# Nanobody variants against mouse Grtp1

The target was growth hormone-regulated TBC protein 1 (Grtp1) from Mus musculus. Its site consisted mainly of one helical face near the N-terminus, flanked by another helix and a loop.

Target sequence: MDPAERAQAARARVPRIDPYGFERPEDFDYAAYEEFFSTYLVILTKRAIKWSKLLKGNGGVRKSVTVKRYVRKGIPLEHRARVWMAVSGAQARMDQSPGYYHRLLEGESSSSLDEAIRTDLNRTFPDNVMFRKTADPCLQKTLYNVLLAYGLHNPDVGYCQCCAQKPGSSAGLRSSLTGMNFIAGYLILITKNEEESFWLLDALVGRILPDYYSPAMLGLKTDQEVLAELVRMKLPAVAALMDGHGVLWTLLVSRWFICLFVDILPVETVLRIWDCLFNEGSKIIFRVALTLIKQHQEFILEASSIPDICDKFKQITKGDFVTECHAFMQKIFSEPGSLSMTTITRLRKSCRAALQAQS

Starting nanobody (VHH): EVQLLESGGGLVQPGGSLRLSCAASGFTFSDYAMSWVRQAPGKGPEWVSAASRSGSITEYADSVKGRFTISRDNSKNTLYLQMNSLRAEDTAVYYCARLEQTGDHATADYRGQGTLVTVSS

This is the structural model for those sequences.
């Protein structure tokens, strides 16, 4: 078969706009995508049927061993919002707080919070047709409302909106705000519901990822050190390479943690990770990170300098290993081995103490 | 233009076996994942099985797993369903379908008349 003819036929069959509203890049390999997706269709078919039976038989979604297995195999898009709300506890919080979200929006906004959010709106998903000003409805207003309400709900995060504490010193604050806008944007795309997106954001920022988005970002810094310790325990050759070059893990993985892989991994893979993240909590982030590093260990070990290590860590988030999301998700539960919340909590305590002793 | 012709149905006793065939024409058969769907009298369609383009990846409804085997021969543009240990509840019209993407899920495009399988003592 002529590769050029196959590529042209695939381009005619595969939509230029993906199911989430993102334009595919100019160099997108339509033929490779179509070949992958023909296999994935078989998996999607069984997934839809199993979830239909689950949702009919039990009168709703509750955390259970069965739901955990099904979530790990993927949530169908039409059920994703409902399942995320149920397994994260966001539905219960929303039901217990009638009118609360709308009262936040009726409150006074500060000019500094407003300006920080507006700066991030202009950078959020320019390649998504639903976030363009010409869209009807345009999701920029929805994103503004969710971020505003969350900043008012959690003032520690609202303090982060204050931008640079000195003129011209915007880089650190930009990183923090950039992560939350991407997370909220994905929540809005999946739920198509402003208030549900707010409560899911609250579940992530307030419970699953404590202290990631506060001004000191102590939770984020702690978890990057926890990853370093896990790599020492499970992938000692990689740890030796990092130690030998004196590499700071924040240079390699900060965006993995603060953006929850948004704009790092393919959209479908990110959503599969989030399916598990809402149900099982933050250990999922470490499973994903360890799996990426383990799979590409030989490639990483070829590095000869800090810039080369940084470049390799960017490259390991690309390619078929992460695009083939079903196989990838199977590996995050097999390749890292045992990893409990008890172990993570112990490592967090020691890493946080070490970070605080250094300051 | 797309044609799917099912054959191989018939009357069989419980515990018996049948092999269904689906002859495809009007499209490049090897470019599509394929599926079997069945419809019992007075009921809606029920997915039975699916096979990837090459047939290397297969999936089955839980009700038929271990008893039915889907296969395909791309050189003959033909999809097969080997049905063993048949039960009365397998009585249905069986359709061959082409799998197509609709958003993030699959839809089954079936256009043939189907082939009737009756399992009766």
């Amino acid at each position: 078969m002529d590769p050029a003819e196959r590529a042209q036929a695939a381009r005619a069959r595969v939509p230029r706009i993906d199911p989430y509203g993102f334009e595919r890049p100019e160099d997108f390999d339509y033929a490779a995508y179509e070949e992958f997706f023909s296999t994935y269709l078989v998996i999607l078919t069984k997934r839809a049927i199993k979830w239909s039976k689950l949702l009919k038989g039990n009168g709703g979604v509750r955390k259970s061993v069965t739901v955990k297995r099904y979530v790990r195999k993927g949530i169908p898009l039409e059920h994703r919002a409902r399942v995320w709300m149920a397994v994260s506890g966001a539905q219960a919080r929303m039901d217990q707080s009638p009118g609360y979200y709308h009262r936040l929006l009726e409150g006074e906004s500060s000019s500094s919070l407003d300006e920080a959010i507006r700066t991030d709106l202009n950078r959020t998903f320019p390649d998504n047709v639903m976030f363009r000003k010409t869209a009807d409805p345009c999701l920029q207003k929805t994103l503004y409302n969710v971020l505003l309400a969350y900043g008012l709900h959690n003032p520690d995060v609202g303090y982060c909106q204050c931008c640079a504490q000195k003129p011209g010193s915007s880089a650190g604050l930009r990183s923090s705000l950039t992560g939350m806008n991407f997370i909220a944007g994905y929540l809005i795309l999946i739920t198509k519901n402003e208030e549900e997106s707010f409560w899911l954001l609250d579940a992530l920022v307030g419970r699953i990822l404590p202290d990631y988005y506060s001004p000191a970002m102590l939770g984020l810094k702690t978890d990057q050190e926890v990853l370093a310790e896990l790599v020492r325990m499970k992938l000692p050759a990689v740890a030796a390479l990092m130690d030998g070059h004196g590499v700071l893990w924040t240079l390699l993985v900060s965006r993995w943690f603060i953006c929850l892989f948004v704009d790092i991994l393919p959209v479908e893979t990110v959503l599969r990770i989030w399916d598990c993240l809402f149900n099982e909590g933050s250990k999922i982030i470490f499973r994903v990170a360890l799996t990426l590093i383990k799979q590409h260990q030989e490639f990483i070990l070829e590095a000869s300098s800090i810039p080369d290590i940084c470049d390799k860590f960017k490259q390991i988030t690309k390619g078929d290993f992460v695009t083939e999301c079903h196989a990838f998700m199977q590996k995050i539960f097999s390749e890292p081995g045992s990893l409990s919340m008890t172990t993570i909590t112990r490592l967090r305590k020691s890493c946080r103490a070490a970070l605080q002793a250094q300051s | 233009e797309v044609q799917l012709l099912e054959s191989g149905g018939g009357l069989v006793q419980p515990g018996g076996s049948l092999r269904l065939s689906c002859a495809a024409s009007g499209f490049t058969f090897s470019d599509y994942a394929m599926s079997w769907v069945r419809q019992a009298p007075g009921k809606g369609p029920e997915w039975v099985s699916a096979a990837s383009r090459s047939g290397s990846i297969t999936e089955y409804a839980d009700s038929v797993k271990g008893r039915f085997t889907i296969s395909r021969d791309n050189s003959k543009n033909t999809l097969y369903l080997q049905m063993n240990s048949l039960r009365a509840e397998d009585t249905a019209v069986y359709y061959c379908a082409r799998l197509e993407q609709t958003g993030d899920h699959a839809t089954a495009d079936y256009r043939g008349q189907g082939t009737l399988v009756t399992v009766s003592s």

Numbering is sequential along each chain and follows no antibody scheme. All structures and outcomes were predicted by computation, and none was measured. Each step mutated the running best, initially the starting design, and was compared with it.

## CDR2 beside target V42

Step 1 made A51->V in the binder's CDR2, where the alanine only grazed target V42. The predicted outcome was no real change in binding, and the starting design stayed. Valine was just as marginal to V42, which may explain the tie. Elsewhere, binder R53 lost its packing and salt bridge with target E34.

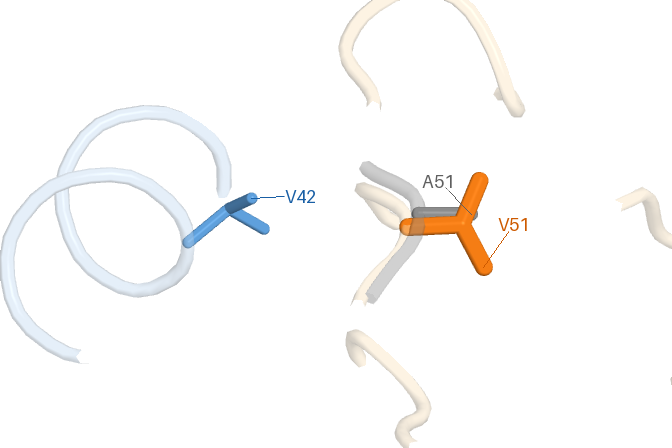
A51->V, with the old side chain in gray, the new one in orange and target V42 in blue. In every panel, a dashed line is a polar contact in that particular model; a bond that most other predictions lack is treated as absent in the text.

Step 2 made A51->I, replacing the same alanine at the fringe of target V42. Computed against the running best, the mutation was positive for binding, and it was carried forward. Isoleucine also did no more than brush V42, so the contacts did not explain its advantage over alanine and valine.

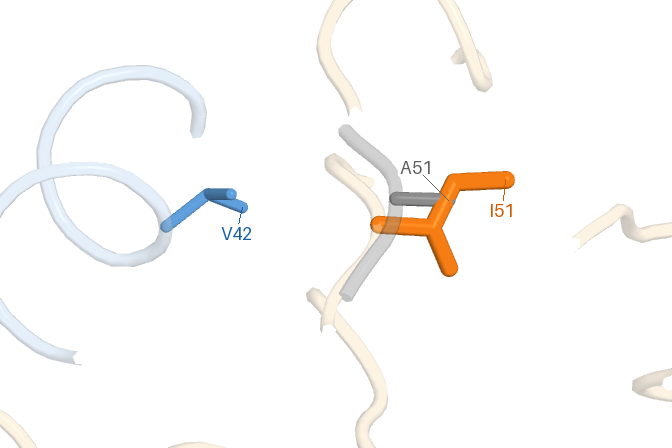
A51->I beside target V42.

## CDR3 and CDR2 along the main helix

Step 3 combined L99->H and A106->S in CDR3. The leucine had lightly touched target L41 and T45, and the alanine L41, L44 and T45. The variant was predicted to be a far worse binder than the running best and was dropped. It could not be placed reliably on the target, leaving its contacts unknown. Polar side chains may have suited this leucine-rich surface poorly, though neither mutation was tested alone.

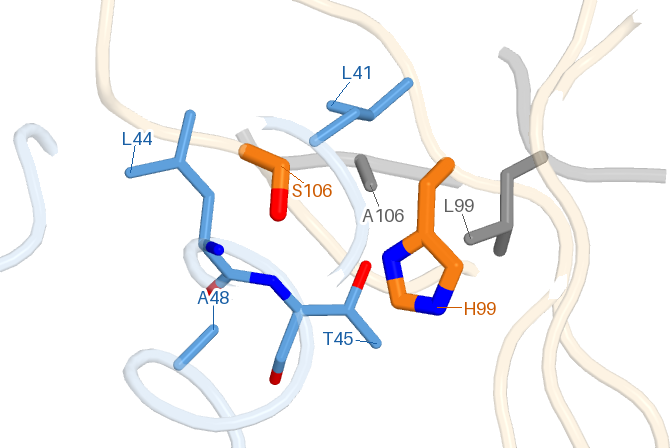
L99->H and A106->S with target L41, L44, T45 and A48.

Step 4 paired T58->Y in CDR2 with L99->M in CDR3. The threonine had skimmed target V42, and the leucine L41 and T45. With these mutations the modelled affinity held steady, and neither was kept. Binder Y58 remained peripheral, while M99 packed against target L41. Binder D31 gained a salt bridge to target R6 and binder H105 a hydrogen bond to target E78, but binder R53 lost its hydrogen bond to target S38. Methionine probably preserved the hydrophobic character that leucine had supplied.

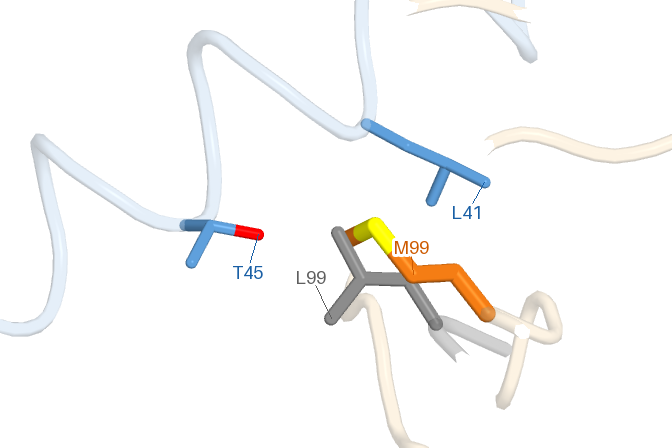
L99->M with target L41 and T45.

Step 5 made Q101->Y and A106->P in CDR3. The glutamine had rested on target F37, and the alanine had made only glancing contact with L41, L44 and T45. The outcome was a large predicted gain in binding, and both mutations entered the running best.

Binder Y101 kept target F37 and also reached L41 and L44, while binder P106 settled against target T45 and A48. Binder H105 came to lie against target E78, although binder R53 lost its hydrogen bond to target S38. The aromatic ring probably covered the hydrophobic patch more fully than glutamine, and proline may have stiffened the loop while adding nonpolar contact. Their separate contributions were not resolved.

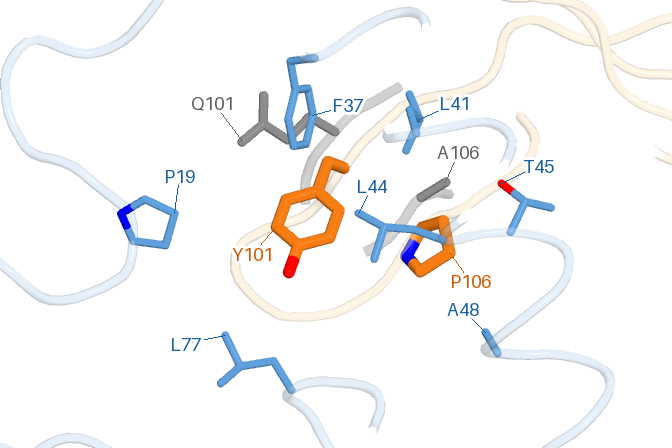
Q101->Y and A106->P with target residues including F37, L41, L44, T45 and A48.

## The surface around target F37 and S38

Step 6 combined R53->D in CDR2 with Y101->Q in CDR3. The arginine had packed against target E34 and S38 and formed salt bridges with E34 and E35, despite lying near the positive R13. The tyrosine had covered target F37, L41 and L44. Against the running best, the computed outcome was strongly negative for binding, and the pair was discarded. No dependable bound arrangement emerged. Aspartate would have faced two like-charged glutamates while glutamine gave up the aromatic packing, and either could have contributed.

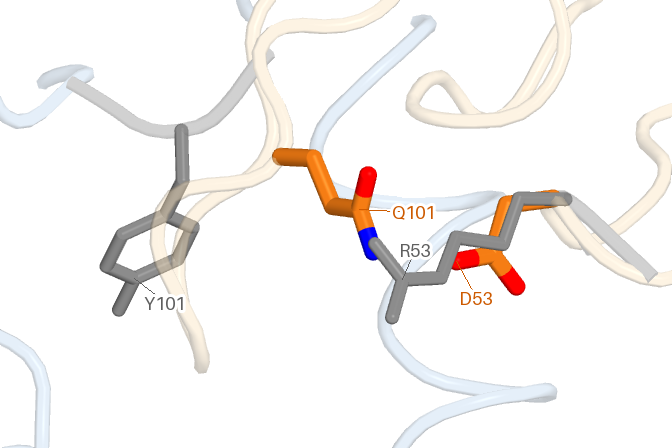
R53->D and Y101->Q, with the earlier binder superimposed on the variant's pose.

Step 7 made S52->Q in CDR2 and Y101->V in CDR3. The serine had sat at the margin of target S38, T39 and V42, and the tyrosine had spanned F37, L41 and L44. The variant was modelled as a far worse binder than the running best and was not kept.

Binder Q52 hydrogen-bonded to target S38 and leaned on T39, but binder V101 held only F37 of the tyrosine's partners. Binder E46 gained a salt bridge to target K53, and binder D104 gained contacts with target Y20 and F37. Binder D31, R53 and I57 lost packing against target R13, E34 and V42, respectively. Valine was probably too short to span the patch, though the glutamine may also have shifted CDR2.

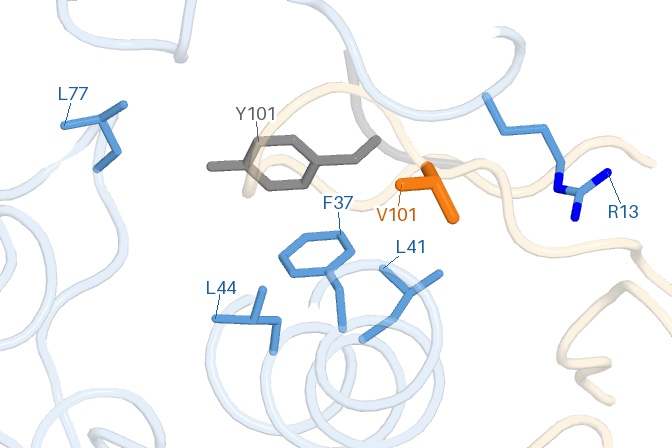
Y101->V with target R13, F37, L41, L44 and L77.

## CDR1 at the helix and CDR3 at the target loop

Step 8 paired A33->M in CDR1 with H105->K in CDR3. The alanine had grazed target S38 and V42, and the histidine had lain against E78. With these mutations the predicted affinity fell sharply, and the running best stood.

Binder M33 pressed against target S38, L41 and V42, while binder K105 touched target E78 without forming a salt bridge. Binder P106 added packing with target L41 and L44, and binder R53 a backbone hydrogen bond with target S38. However, the salt bridges from binder D31 to target R13 and from binder R53 to target E35 disappeared. Bulk at position 33 may have displaced the neighbouring loops, but its effect was not isolated.

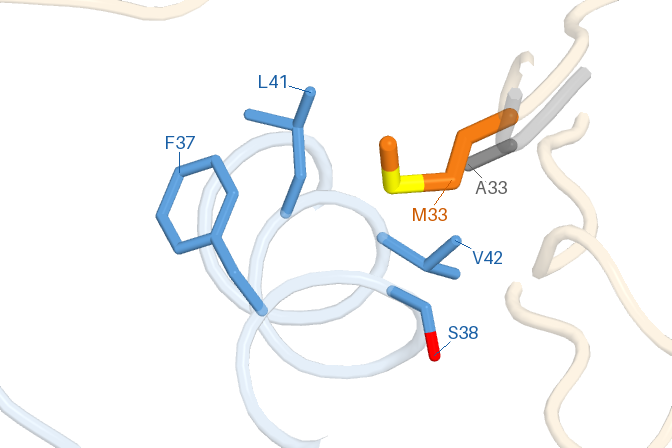
A33->M with target F37, S38, L41 and V42.

Step 9 made D104->I and H105->Y in CDR3. The aspartate had contacted target L77 and E78, with a backbone-to-backbone hydrogen bond to E78, which the histidine also touched. The outcome was a large loss of predicted binding, and both mutations were dropped. Binder I104 retained only packing with target E78, and binder Y105 moved to target A48. Binder P106 traded target A48 for L41 and L44, and binder L99 lost target L41. Together the mutations seemed to loosen CDR3 from the target loop and rearrange it on the helix.

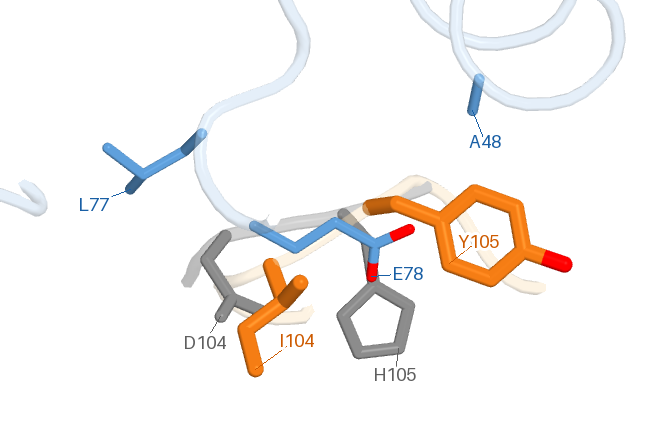
D104->I and H105->Y with target A48, L77 and E78.

Step 10 combined A33->R in CDR1 with Y101->Q in CDR3. The alanine had scarcely reached target S38 and V42, whereas the tyrosine had lain across F37, L41 and L44. Computed against the running best, the pair was strongly negative for binding and was set aside. The variant's placement was too uncertain to assign contacts. Crowding by arginine and loss of the aromatic ring were both plausible causes.

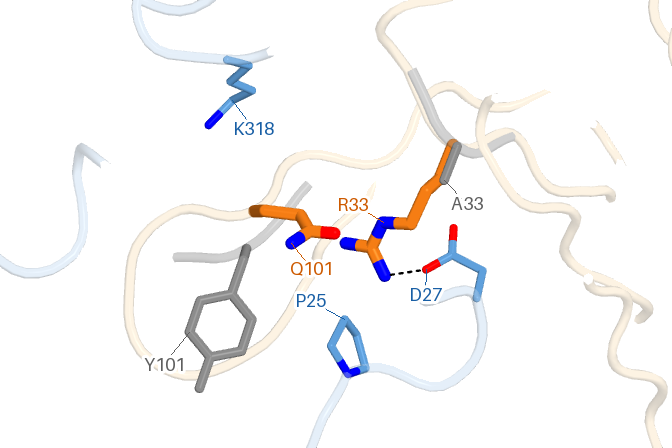
A33->R and Y101->Q, with the earlier binder superimposed on the variant's pose and target P25, D27 and K318 drawn.

Step 11 made H105->R and A108->F in CDR3. The histidine had rested against target E78, and the alanine had no consistent target contact. The variant was predicted to be a better binder than the running best and replaced it. Binder R105 kept the packing with target E78 and added a salt bridge. Binder F108 reached target T45, and binder P106 extended onto target L41 and L44. Charge pairing and broader coverage of the helix could each have helped, so the credit belonged to the pair.

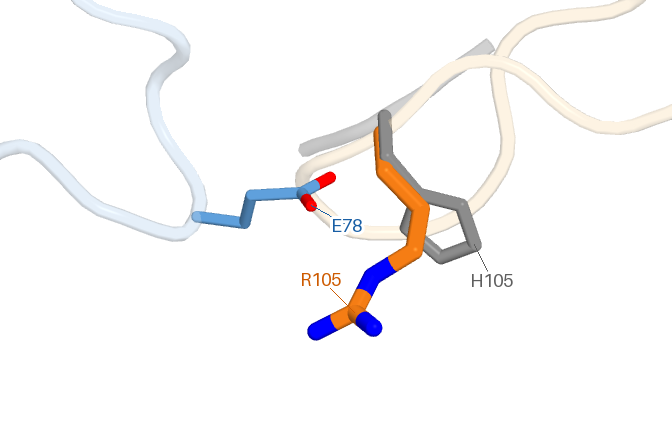
H105->R with target E78.

Step 12 paired D104->S with P106->I in CDR3. The aspartate had touched target L77 and E78, sharing a backbone hydrogen bond with E78 while close to its like charge. The proline had covered target L41, L44, T45 and A48. The modified binder's computed affinity held steady, and the running best stayed. Binder S104 touched only target L77, and binder I106 kept all the proline's partners except A48. Binder S54 lost a hydrogen bond to target E35, and binder L99 lost target V42 and T45. Relief of charge repulsion may have offset these losses, with isoleucine serving as a nonpolar substitute.

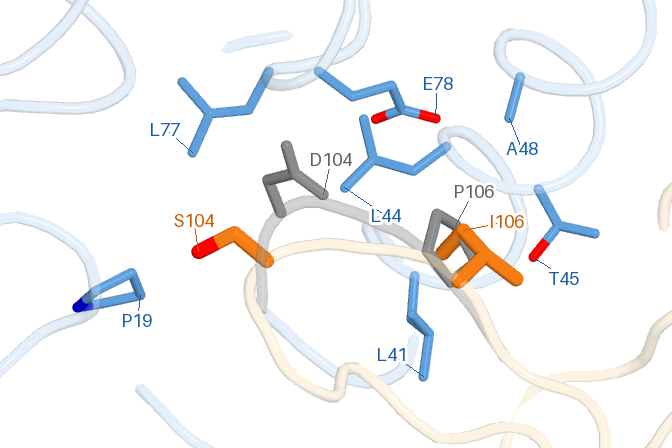
D104->S and P106->I with target residues including L41, L44, T45, A48, L77 and E78.

Step 13 made D104->M alone, replacing the same aspartate against target L77 and E78. The predicted outcome was no real change in binding, and aspartate was retained. Methionine packed against both residues, with neither the like charge nor the backbone hydrogen bond. Those effects may have cancelled.

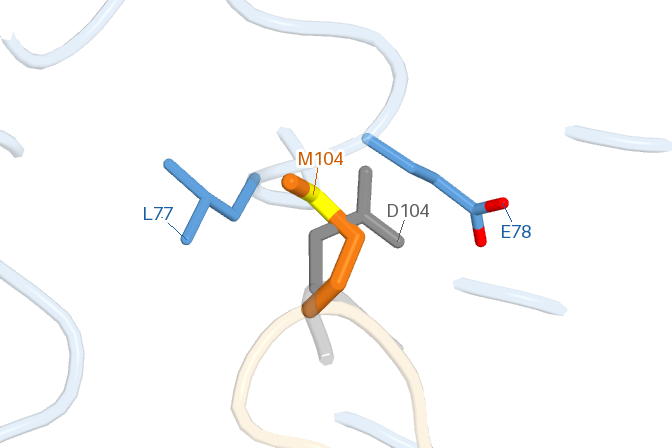
D104->M with target L77 and E78.

## CDR1 and CDR2 near target R13 and T39

Step 14 combined D31->Y in CDR1 with S52->F in CDR2. The aspartate had packed and formed a salt bridge with target R13, and the serine had contacted T39. Against the running best, the computed outcome was negative for binding, and neither mutation was kept.

Binder Y31 touched target M1, A9 and R13, binder F52 touched target E35, S38 and T39, and binder Y101 gained target P19. The salt bridge was gone, however, along with the contacts from binder A50 to target V42 and from binder R53 to target S38. The added aromatic surface apparently did not repay the interactions it displaced.

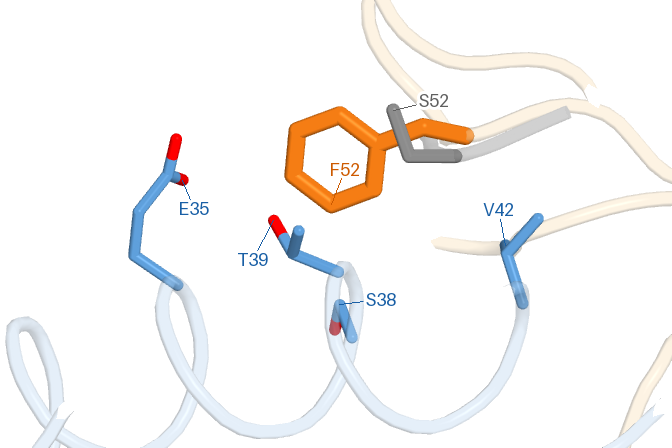
S52->F with target E35, S38, T39 and V42.

## The whole interface

The best design overall came from step 11 and carried A51->I, Q101->Y, H105->R, A106->P and A108->F. It was predicted to bind far better than the start, and its interface was modelled with confidence.

Final sequence: EVQLLESGGGLVQPGGSLRLSCAASGFTFSDYAMSWVRQAPGKGPEWVSAISRSGSITEYADSVKGRFTISRDNSKNTLYLQMNSLRAEDTAVYYCARLEYTGDRPTFDYRGQGTLVTVSS

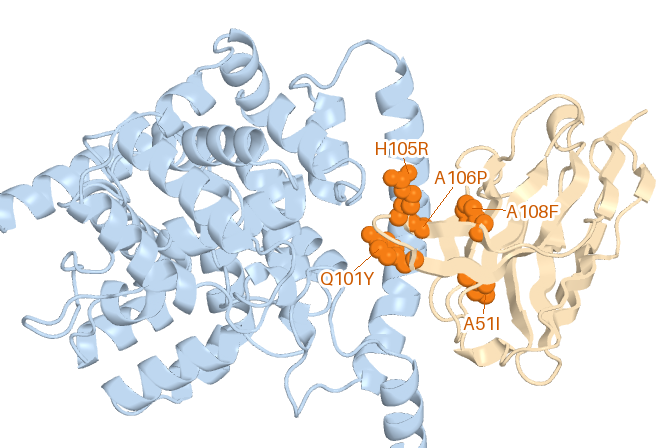
The final complex, with the target in pale blue, the binder in pale orange and side chains that differ from the start as orange spheres.

The predictions favored nonpolar coverage of target F37, L41, L44, T45 and A48. On the binder, this meant tyrosine at 101, leucine or methionine at 99, and proline or isoleucine at 106. Phenylalanine at 108 was favored together with arginine at 105, and isoleucine at 51 helped for no evident reason. Position 104 accepted aspartate, methionine or, alongside I106, serine.

Around this core, the favored design paired opposite charges: binder D31 with target R13, binder R53 with target E34 and E35, and binder R105 with target E78. Binder E59 and D62 formed salt bridges with target K46 and K50, respectively, and binder W47 and I57 packed along the helix, although these positions were never varied.

The changes to avoid were all inferred from paired mutations. The predictions disfavored variants with polar residues at binder 99 and 106, a smaller residue at 101, a long side chain at 33, an acid at 53, isoleucine at 104 with tyrosine at 105, or aromatic rings at both 31 and 52.